Engineer: The target is the quinol monooxygenase YgiN from Actinomycetes, possibly just one domain of it: MIIIYGGITVDPSRIAEVEEAGATFQKASKAEDGCVEYQLSWKVGEPGNLRLLEIWENTDKHQAHKDQPHTKQWTSFIRAAATAPPQFHDVIV

The starting binder is a nanobody: QLQLVESGGGLVQAGGSMRLSCAASRNRNPSYMGWHRQAPGKQRELVAKIEYGITEYADSVKGRFTISRDNTKNTVYLQMNSLKVEDTAVYYCAARRYWFPEDYWGQGTQVTVSS

Predicted starting complex, target first:
Amino acid sequence: MIIIYGGITVDPSRIAEVEEAGATFQKASKAEDGCVEYQLSWKVGEPGNLRLLEIWENTDKHQAHKDQPHTKQWTSFIRAAATAPPQFHDVIV
Amino acid sequence: QLQLVESGGGLVQAGGSMRLSCAASRNRNPSYMGWHRQAPGKQRELVAKIEYGITEYADSVKGRFTISRDNTKNTVYLQMNSLKVEDTAVYYCAARRYWFPEDYWGQGTQVTVSS
């Protein structure tokens, strides 16, 4: 099992766009084989601080997720909305 | 902006050992770090990579080279043993951040193996 968590800061003026794209991406990701958890959240008190928690059965399932069209669409979108580079951590259980 | 700084290259006799280091700037946690090499007149090729604790090696270096990563220093290492003249190349550190598809490259470090 692999846990990935962290986040990215986006332009606060684009929060509504990020929520719409994020809801679509989160829904598609949760439907993937081997997805145990996929959550996007806003950090309390920090507008534009988008947090991620994802859990996959194994690294192969996570690799398959990275190759999905909905993931590629999301990464293209979020890169354009970001005001700072992302920071992520991983734990293998 | 992710910056990569390689060190440890140089001249070594065949059969010798050498350790390369690559430090990622700032406290960034790239999902992928690895080493590629390019000999004169050749295409750049993967040597070793590490992602989510999983290592992969080119067949030509299996059993001789070991990749490792210190996440507390955001640094990747390549331990090169039993070096051969054919290992002579410029060695490049590479990294990629999660969600960002761009590969980031170091400037390269020369490794020269003399017979």
């Amino acid at each position: 099992m692999i846990i990935i968590y962290g986040g990215i800061t986006v332009d606060p003026s684009r929060i509504a766009e990020v929520e719409e794209a994020g809801a679509t991406f989160q829904k598609a990701s949760k439907a993937e084989d081997g997805c145990v958890e996929y959550q996007l959240s806003w950090k309390v008190g920090e507008p534009g601080n988008l947090r991620l928690l994802e859990i996959w059965e194994n690294t192969d399932k996570h690799q398959a997720h990275k190759d999905q069209p909905h993931t590629k669409q999301w990464t293209s979108f979020i890169r354009a909305a970001a005001t700072a580079p992302p920071q992520f951590h991983d734990v293998i259980v | 902006q992710l910056q990569l700084v390689e060190s440890g290259g140089g001249l070594v006799q065949a059969g010798g050992s050498m350790r390369l280091s690559c430090a990622a700037s700032r406290n960034r946690n790239p999902s992928y770090m690895g080493w590629h090499r390019q000999a004169p007149g050749k295409q750049r090729e993967l040597v070793a990579k590490i992602e989510y604790g999983i290592t992969e090696y080119a067949d030509s270096v299996k059993g001789r080279f070991t990749i490792s990563r210190d996440n507390t220093k955001n640094t990747v290492y390549l331990q090169m043993n039993s070096l051969k003249v054919e290992d002579t190349a410029v060695y490049y550190c590479a990294a990629r951040r999660y969600w960002f598809p761009e590969d980031y490259w170091g400037q390269g470090t020369q490794v020269t193996v003399s017979s």

Where do they meet?

Analyst: All structures and binding outcomes here are computational estimates, not measurements. Numbering runs sequentially along each chain, without an antibody scheme.

The binder's CDR3 enters a pocket between the target's strands and helices. Its W99 lies among hydrophobic target residues such as I8, L40, W74 and F88, its F100 near target R79 and P86, and its Y98 beside target E54 and H62. From CDR2, E51 pairs with target K66 and Y52 rests against target H62. CDR1 reaches target Q87 and H89.

Engineer: What do R28S and G53S do?

Analyst: Together they are computed to be favorable. Binder position 28 only grazes the target, at Q87 before and P86 after, and position 53 has no stable contact either way. Elsewhere, binder Y52 gains a hydrogen bond to target H62, and binder W99 trades target T75 for L50. The edited residues' own contacts don't explain the gain. This mutant becomes the current lead.

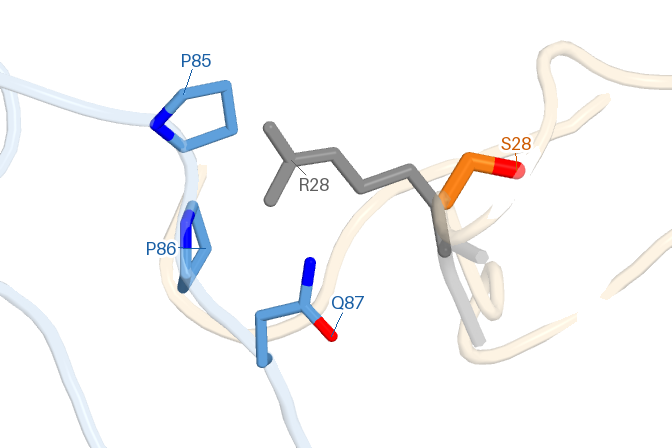
R28S near target P85, P86 and Q87, with the old side chain gray, the new one orange and target residues blue. Here and below, any dashes link polar atoms that lie close in one sampled model; some don't hold up in repeat predictions, and the text doesn't count them.

Engineer: And F100V?

Analyst: Predicted affinity falls sharply. The phenylalanine spans target I8, R79, A82, P85 and P86, while valine reaches only P86, and binder R97 also comes off those prolines. Valine is hydrophobic but probably too short for this space.

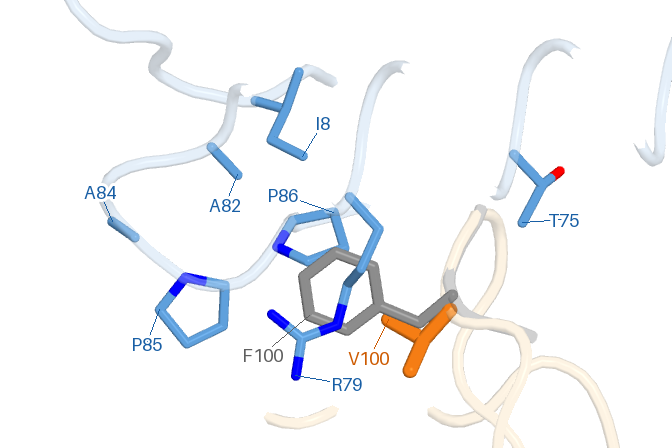
F100V among target I8, R79, A82, P85 and P86.

Engineer: How about N27E with E102Q?

Analyst: That is a large predicted loss. Binder position 27 keeps its backbone hydrogen bond to target Q87, but neutral glutamine loses the salt bridge from binder E102 to target R79. Binder F100 also slips off target A82 and P85. The missing charge is a plausible cause, though neither edit is isolated.

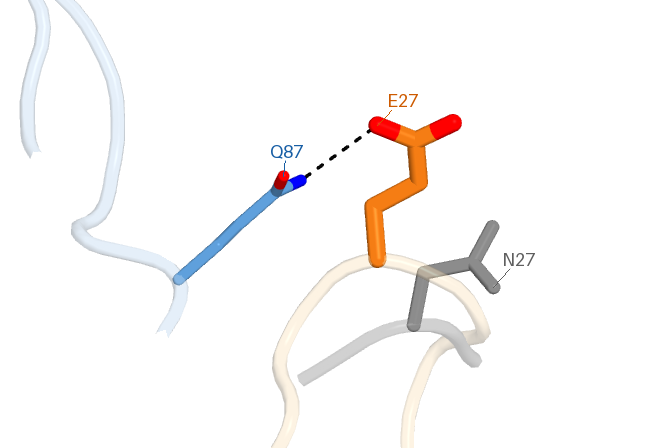
N27E beside target Q87.

Engineer: What happens with P101A?

Analyst: It is far inferior by the score. The proline rests against target R79, and the mutant has no reliably predicted placement. Since proline restricts the backbone, it may hold CDR3 in a shape that fits the pocket.

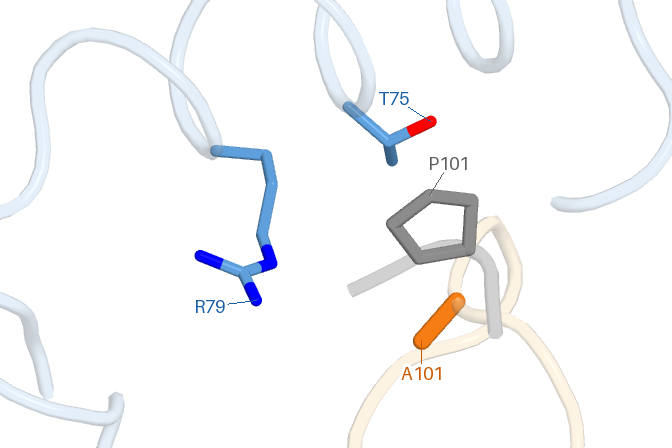
P101A overlaid on the earlier design's pose, with target T75 and R79.

Engineer: Y98I together with W99S?

Analyst: The pair is computed to be strongly unfavorable. In the current lead, the tyrosine hydrogen-bonds to target E54 and H62, and the tryptophan nestles among target I8, L40, L50, L52, W74, I78 and F88. The mutant's placement is uncertain, so its contacts are unknown. Isoleucine's side chain cannot hydrogen-bond and serine offers little hydrophobic surface, so either edit could be responsible.

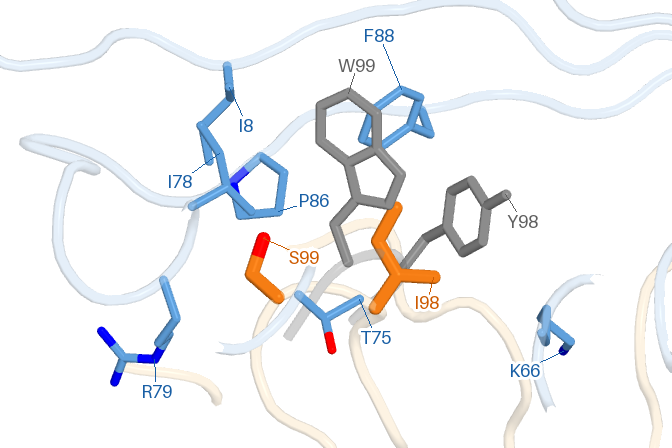
Y98I and W99S overlaid on the earlier design's pose, with target I8, K66, I78 and F88.

Engineer: What does F100H give?

Analyst: A large predicted loss. Histidine touches target R79 and hydrogen-bonds to it, but gives up phenylalanine's contacts with target I8, A82, P85 and P86. A smaller, polar ring apparently suits this mostly nonpolar patch poorly, even with a new hydrogen bond.

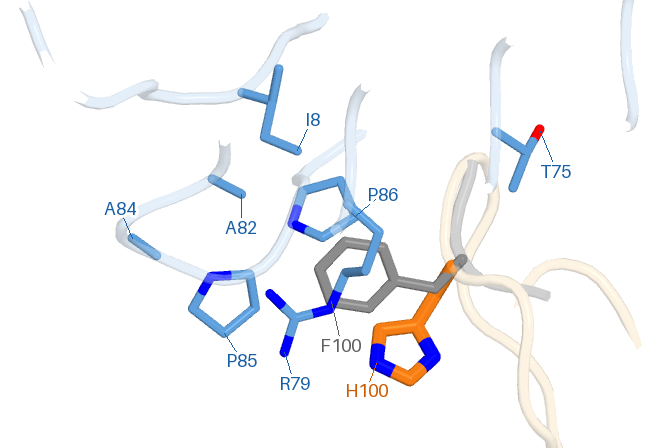
F100H with target I8, R79, A82, P85 and P86.

Engineer: And Y52H with R97K?

Analyst: Predicted affinity falls. Histidine keeps tyrosine's contact with target I2 and gains a hydrogen bond to D90, but leaves T59 and H62. Lysine reproduces arginine's packing against target P85 and P86 and its bond to the P86 backbone. That points toward binder position 52, without proving it.

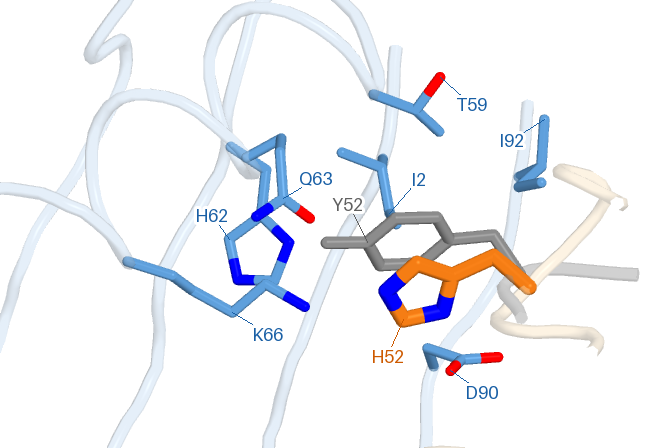
Y52H near target I2, T59, H62 and D90.

Engineer: How does E51L fare?

Analyst: It is far inferior by the score. Leucine cannot replace the glutamate's salt bridge to target K66, and no dependable pose emerges. That lysine seems to need a charged or polar partner.

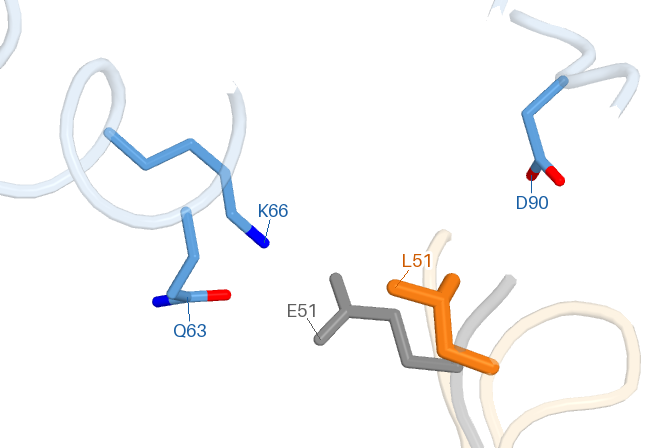
E51L overlaid on the earlier design's pose, with target Q63, K66 and D90.

Engineer: What about Y52F?

Analyst: Predicted affinity rises. Tyrosine lies against target I2, T59 and H62, hydrogen-bonding to the histidine. Without the hydroxyl, the ring settles against target I4, H62, F88, H89 and D90, and neighboring binder S53 now hydrogen-bonds to D90 through both backbone and side chain. A closer fit of CDR2 along that strand probably outweighs the lost bond. The current lead takes on Y52F.

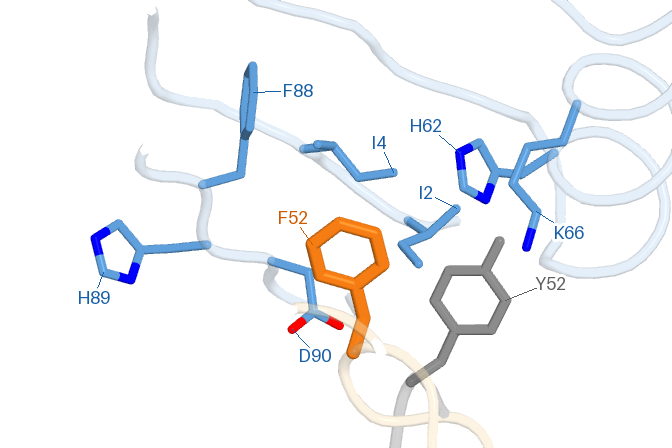
Y52F with target I2, I4, H62, F88, H89 and D90.

Engineer: R97Y plus E102D?

Analyst: This mutant is superior by the score. Tyrosine covers target P85 and P86 as arginine does, and aspartate preserves the salt bridge to target R79. Binder W99 shifts from target T75 to L50. Aromatic rings often stack well on prolines, and a shorter acid has less flexibility to lose, but the contacts hardly distinguish these explanations. Both edits join the current lead.

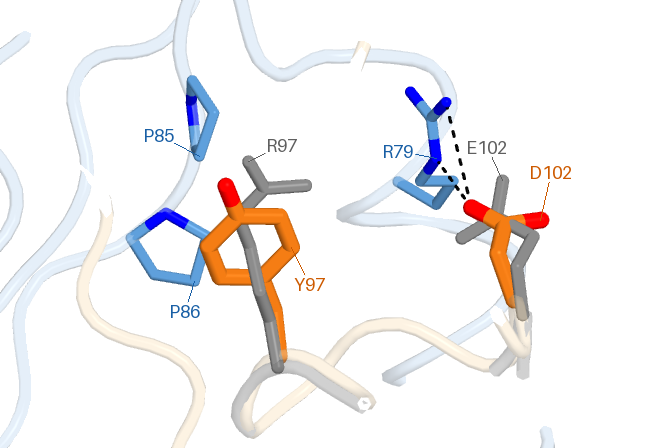
R97Y and E102D beside target R79, P85 and P86.

Engineer: What follows from D102P?

Analyst: A predicted loss. Proline only brushes target R79, where aspartate forms a salt bridge. Binder Y98 also loses target I4, and binder W99 loses target I8 and L40, so the edit may disturb the loop as well as remove a charge.

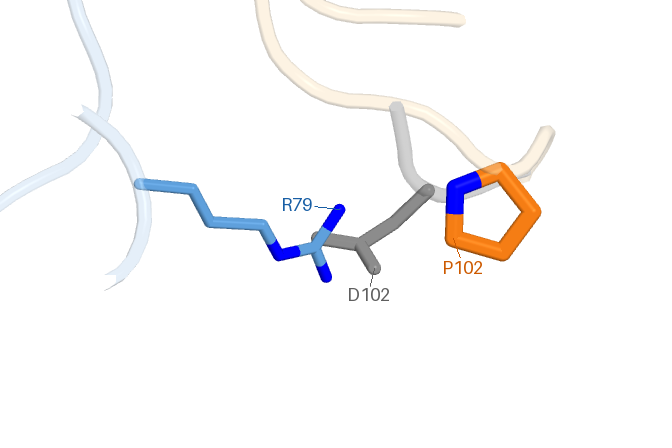
D102P beside target R79.

Engineer: How do F52W and Y97M compare with the current lead?

Analyst: They are inferior by the score. Tryptophan retains most of phenylalanine's contacts, adding target I2 and dropping H89. Methionine keeps target P86 but loses the tyrosine's contact with P85. The bigger ring may fit less neatly, or the prolines may be less well covered; the effects aren't separable.

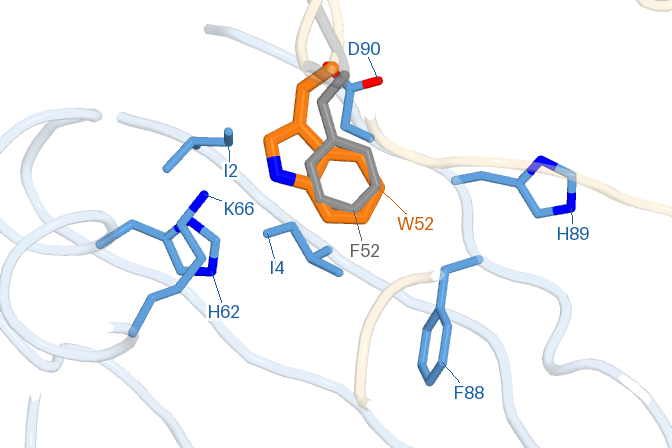
F52W among target I2, I4, H62, F88, H89 and D90.

Engineer: And N29D with I54L?

Analyst: Predicted affinity is essentially unchanged. The asparagine packs against target Q87 and hydrogen-bonds to the F88 backbone, whereas aspartate merely skims that strand. Binder position 54 touches target T59 with either side chain. These peripheral positions look tolerant, and the current lead stays as it is.

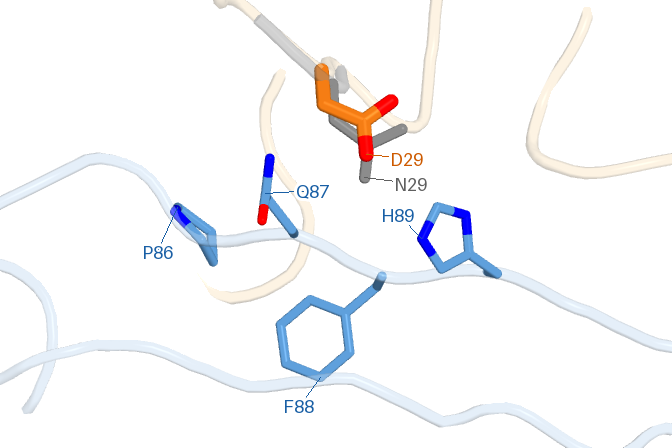
N29D alongside target P86, Q87, F88 and H89.

Engineer: What do E51S and Y98A do?

Analyst: They are computed to be highly unfavorable. Serine reduces the salt bridge with target K66 to a hydrogen bond. Alanine retains only target F88, losing tyrosine's packing against I4, E54, H62 and K66 along with its hydrogen bonds. Both edits thin out the pocket's polar side, and both may contribute.

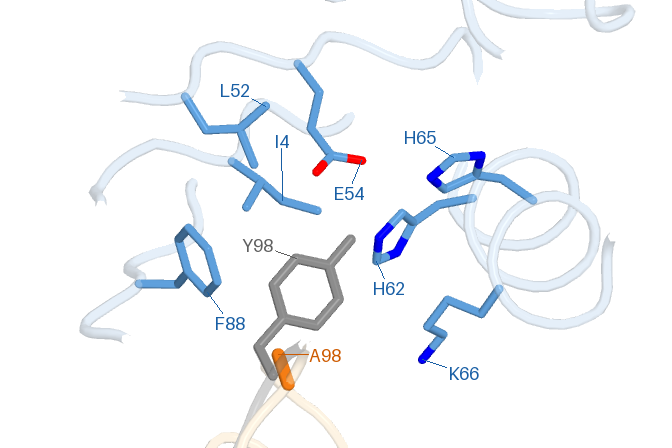
Y98A with target I4, E54, H62, K66 and F88.

Engineer: S53Y with F100Y?

Analyst: Predicted affinity falls steeply. Tyrosine at binder position 53 lies against target D90 and I92 but lacks serine's hydrogen bonds to D90. At binder position 100, the ring keeps target R79, A82, P85 and P86 but loses I8. A hydroxyl may be unwelcome near that isoleucine, though the lost bonds could matter as much.

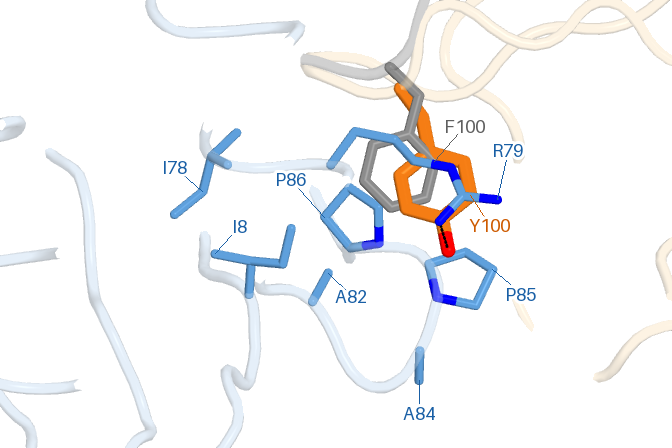
F100Y among target I8, R79, A82, P85 and P86.

Engineer: What is the result for N29L and Y98E?

Analyst: It is a predicted loss. Leucine gives up asparagine's hold on target Q87 and the F88 backbone. Glutamate keeps target F88, but loses tyrosine's hydrogen bonds and brings a negative charge near target E54. Repulsion and lost packing there are likely contributors, given that binder position 29 appears tolerant in the N29D mutant.

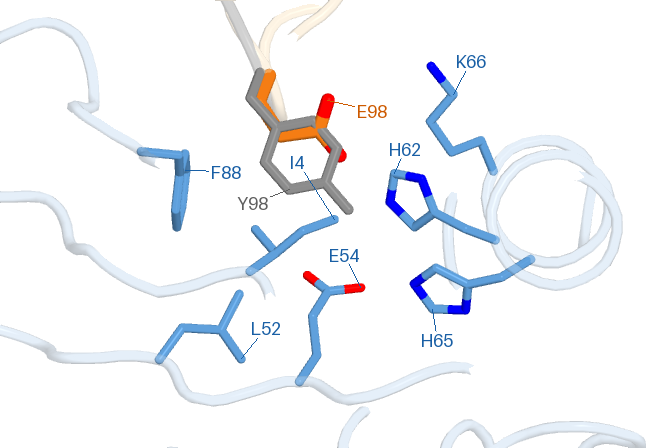
Y98E near target E54, H62, K66 and F88.

Engineer: How about S28G and F100R?

Analyst: That mutant is far inferior by the score. Glycine gives up only a glancing contact with target Q87. Arginine finds no stable contact in place of phenylalanine's broad packing, and the whole binder shifts. A positive charge probably sits badly in a nonpolar patch beside target R79, consistent with the other edits at binder position 100.

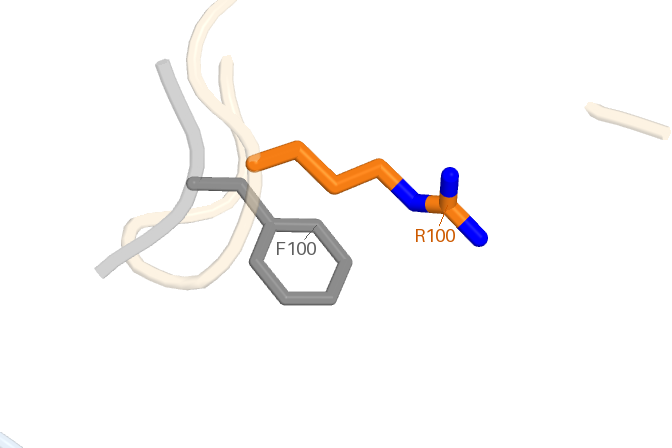
F100R with the old binder overlaid on the new pose, where no target residue is near enough to draw.

Engineer: And S53G with P101D?

Analyst: The combination is computed to be unfavorable. Glycine loses serine's bonds to target D90 and its contact with I92, while binder F52 comes away from target F88 and H89. Aspartate leaves the proline's place against target R79 and just grazes T75. Either loop could account for the loss.

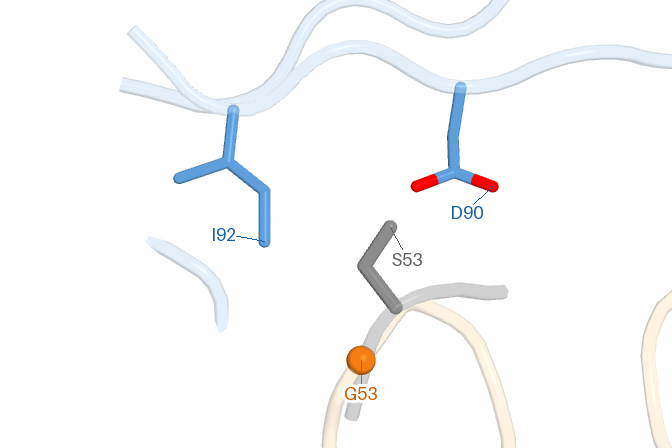
S53G beside target D90 and I92.

Engineer: What about N29S with W99V?

Analyst: They bring a large predicted loss. Serine still touches target Q87 but loses the bond to the F88 backbone. Valine scarcely reaches target T75 and I78, vacating the hydrophobic cavity that tryptophan fills. The empty cavity is the likelier cause, although the edits come together.

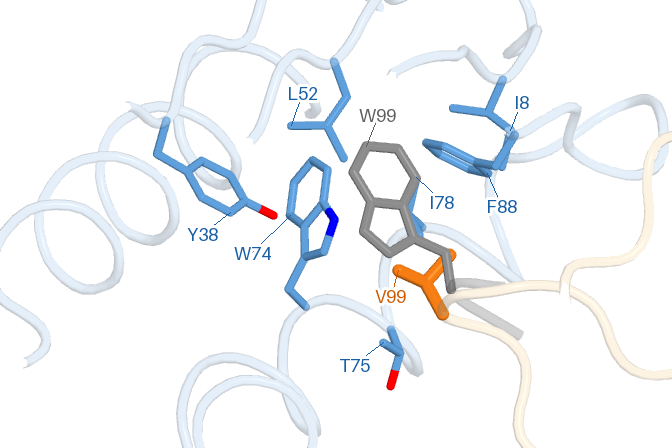
W99V with target I8, L52, W74, T75, I78 and F88.

Engineer: Which design is best overall?

Analyst: The one carrying R28S, Y52F, G53S, R97Y and E102D. It is far superior to the start by the score, and its interface is predicted with confidence: QLQLVESGGGLVQAGGSMRLSCAASRNSNPSYMGWHRQAPGKQRELVAKIEFSITEYADSVKGRFTISRDNTKNTVYLQMNSLKVEDTAVYYCAARYYWFPDDYWGQGTQVTVSS

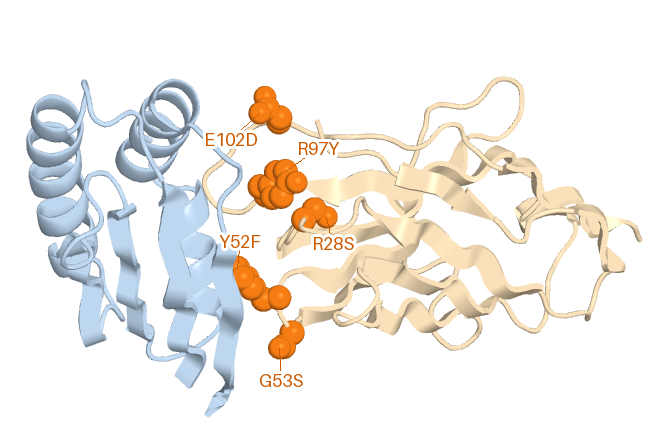
The whole final complex, with the target pale blue, the binder pale orange and side chains that differ from the start as orange spheres.

Engineer: So what does this target want from a binder?

Analyst: The predictions favor an aromatic CDR3 core. Binder W99 fills the hydrophobic cavity, F100 spans target I8 to P86, and Y98 supplies both packing and hydrogen bonds at target E54 and H62. The evidence is cleanest for F100, where single edits isolate the effect. Binder P101 appears to support the loop.

Around that core, they favor acids at binder positions 51 and 102, facing target K66 and R79, and phenylalanine at 52 beside a serine that bonds to target D90. Binder Y97 against the target's prolines is favored in combination with D102, while binder positions 29 and 54 seem to allow some freedom.

They weigh against shrinking the core aromatics, putting polarity or charge at binder position 100, placing an acid beside target E54, replacing binder P101, or giving up either salt bridge.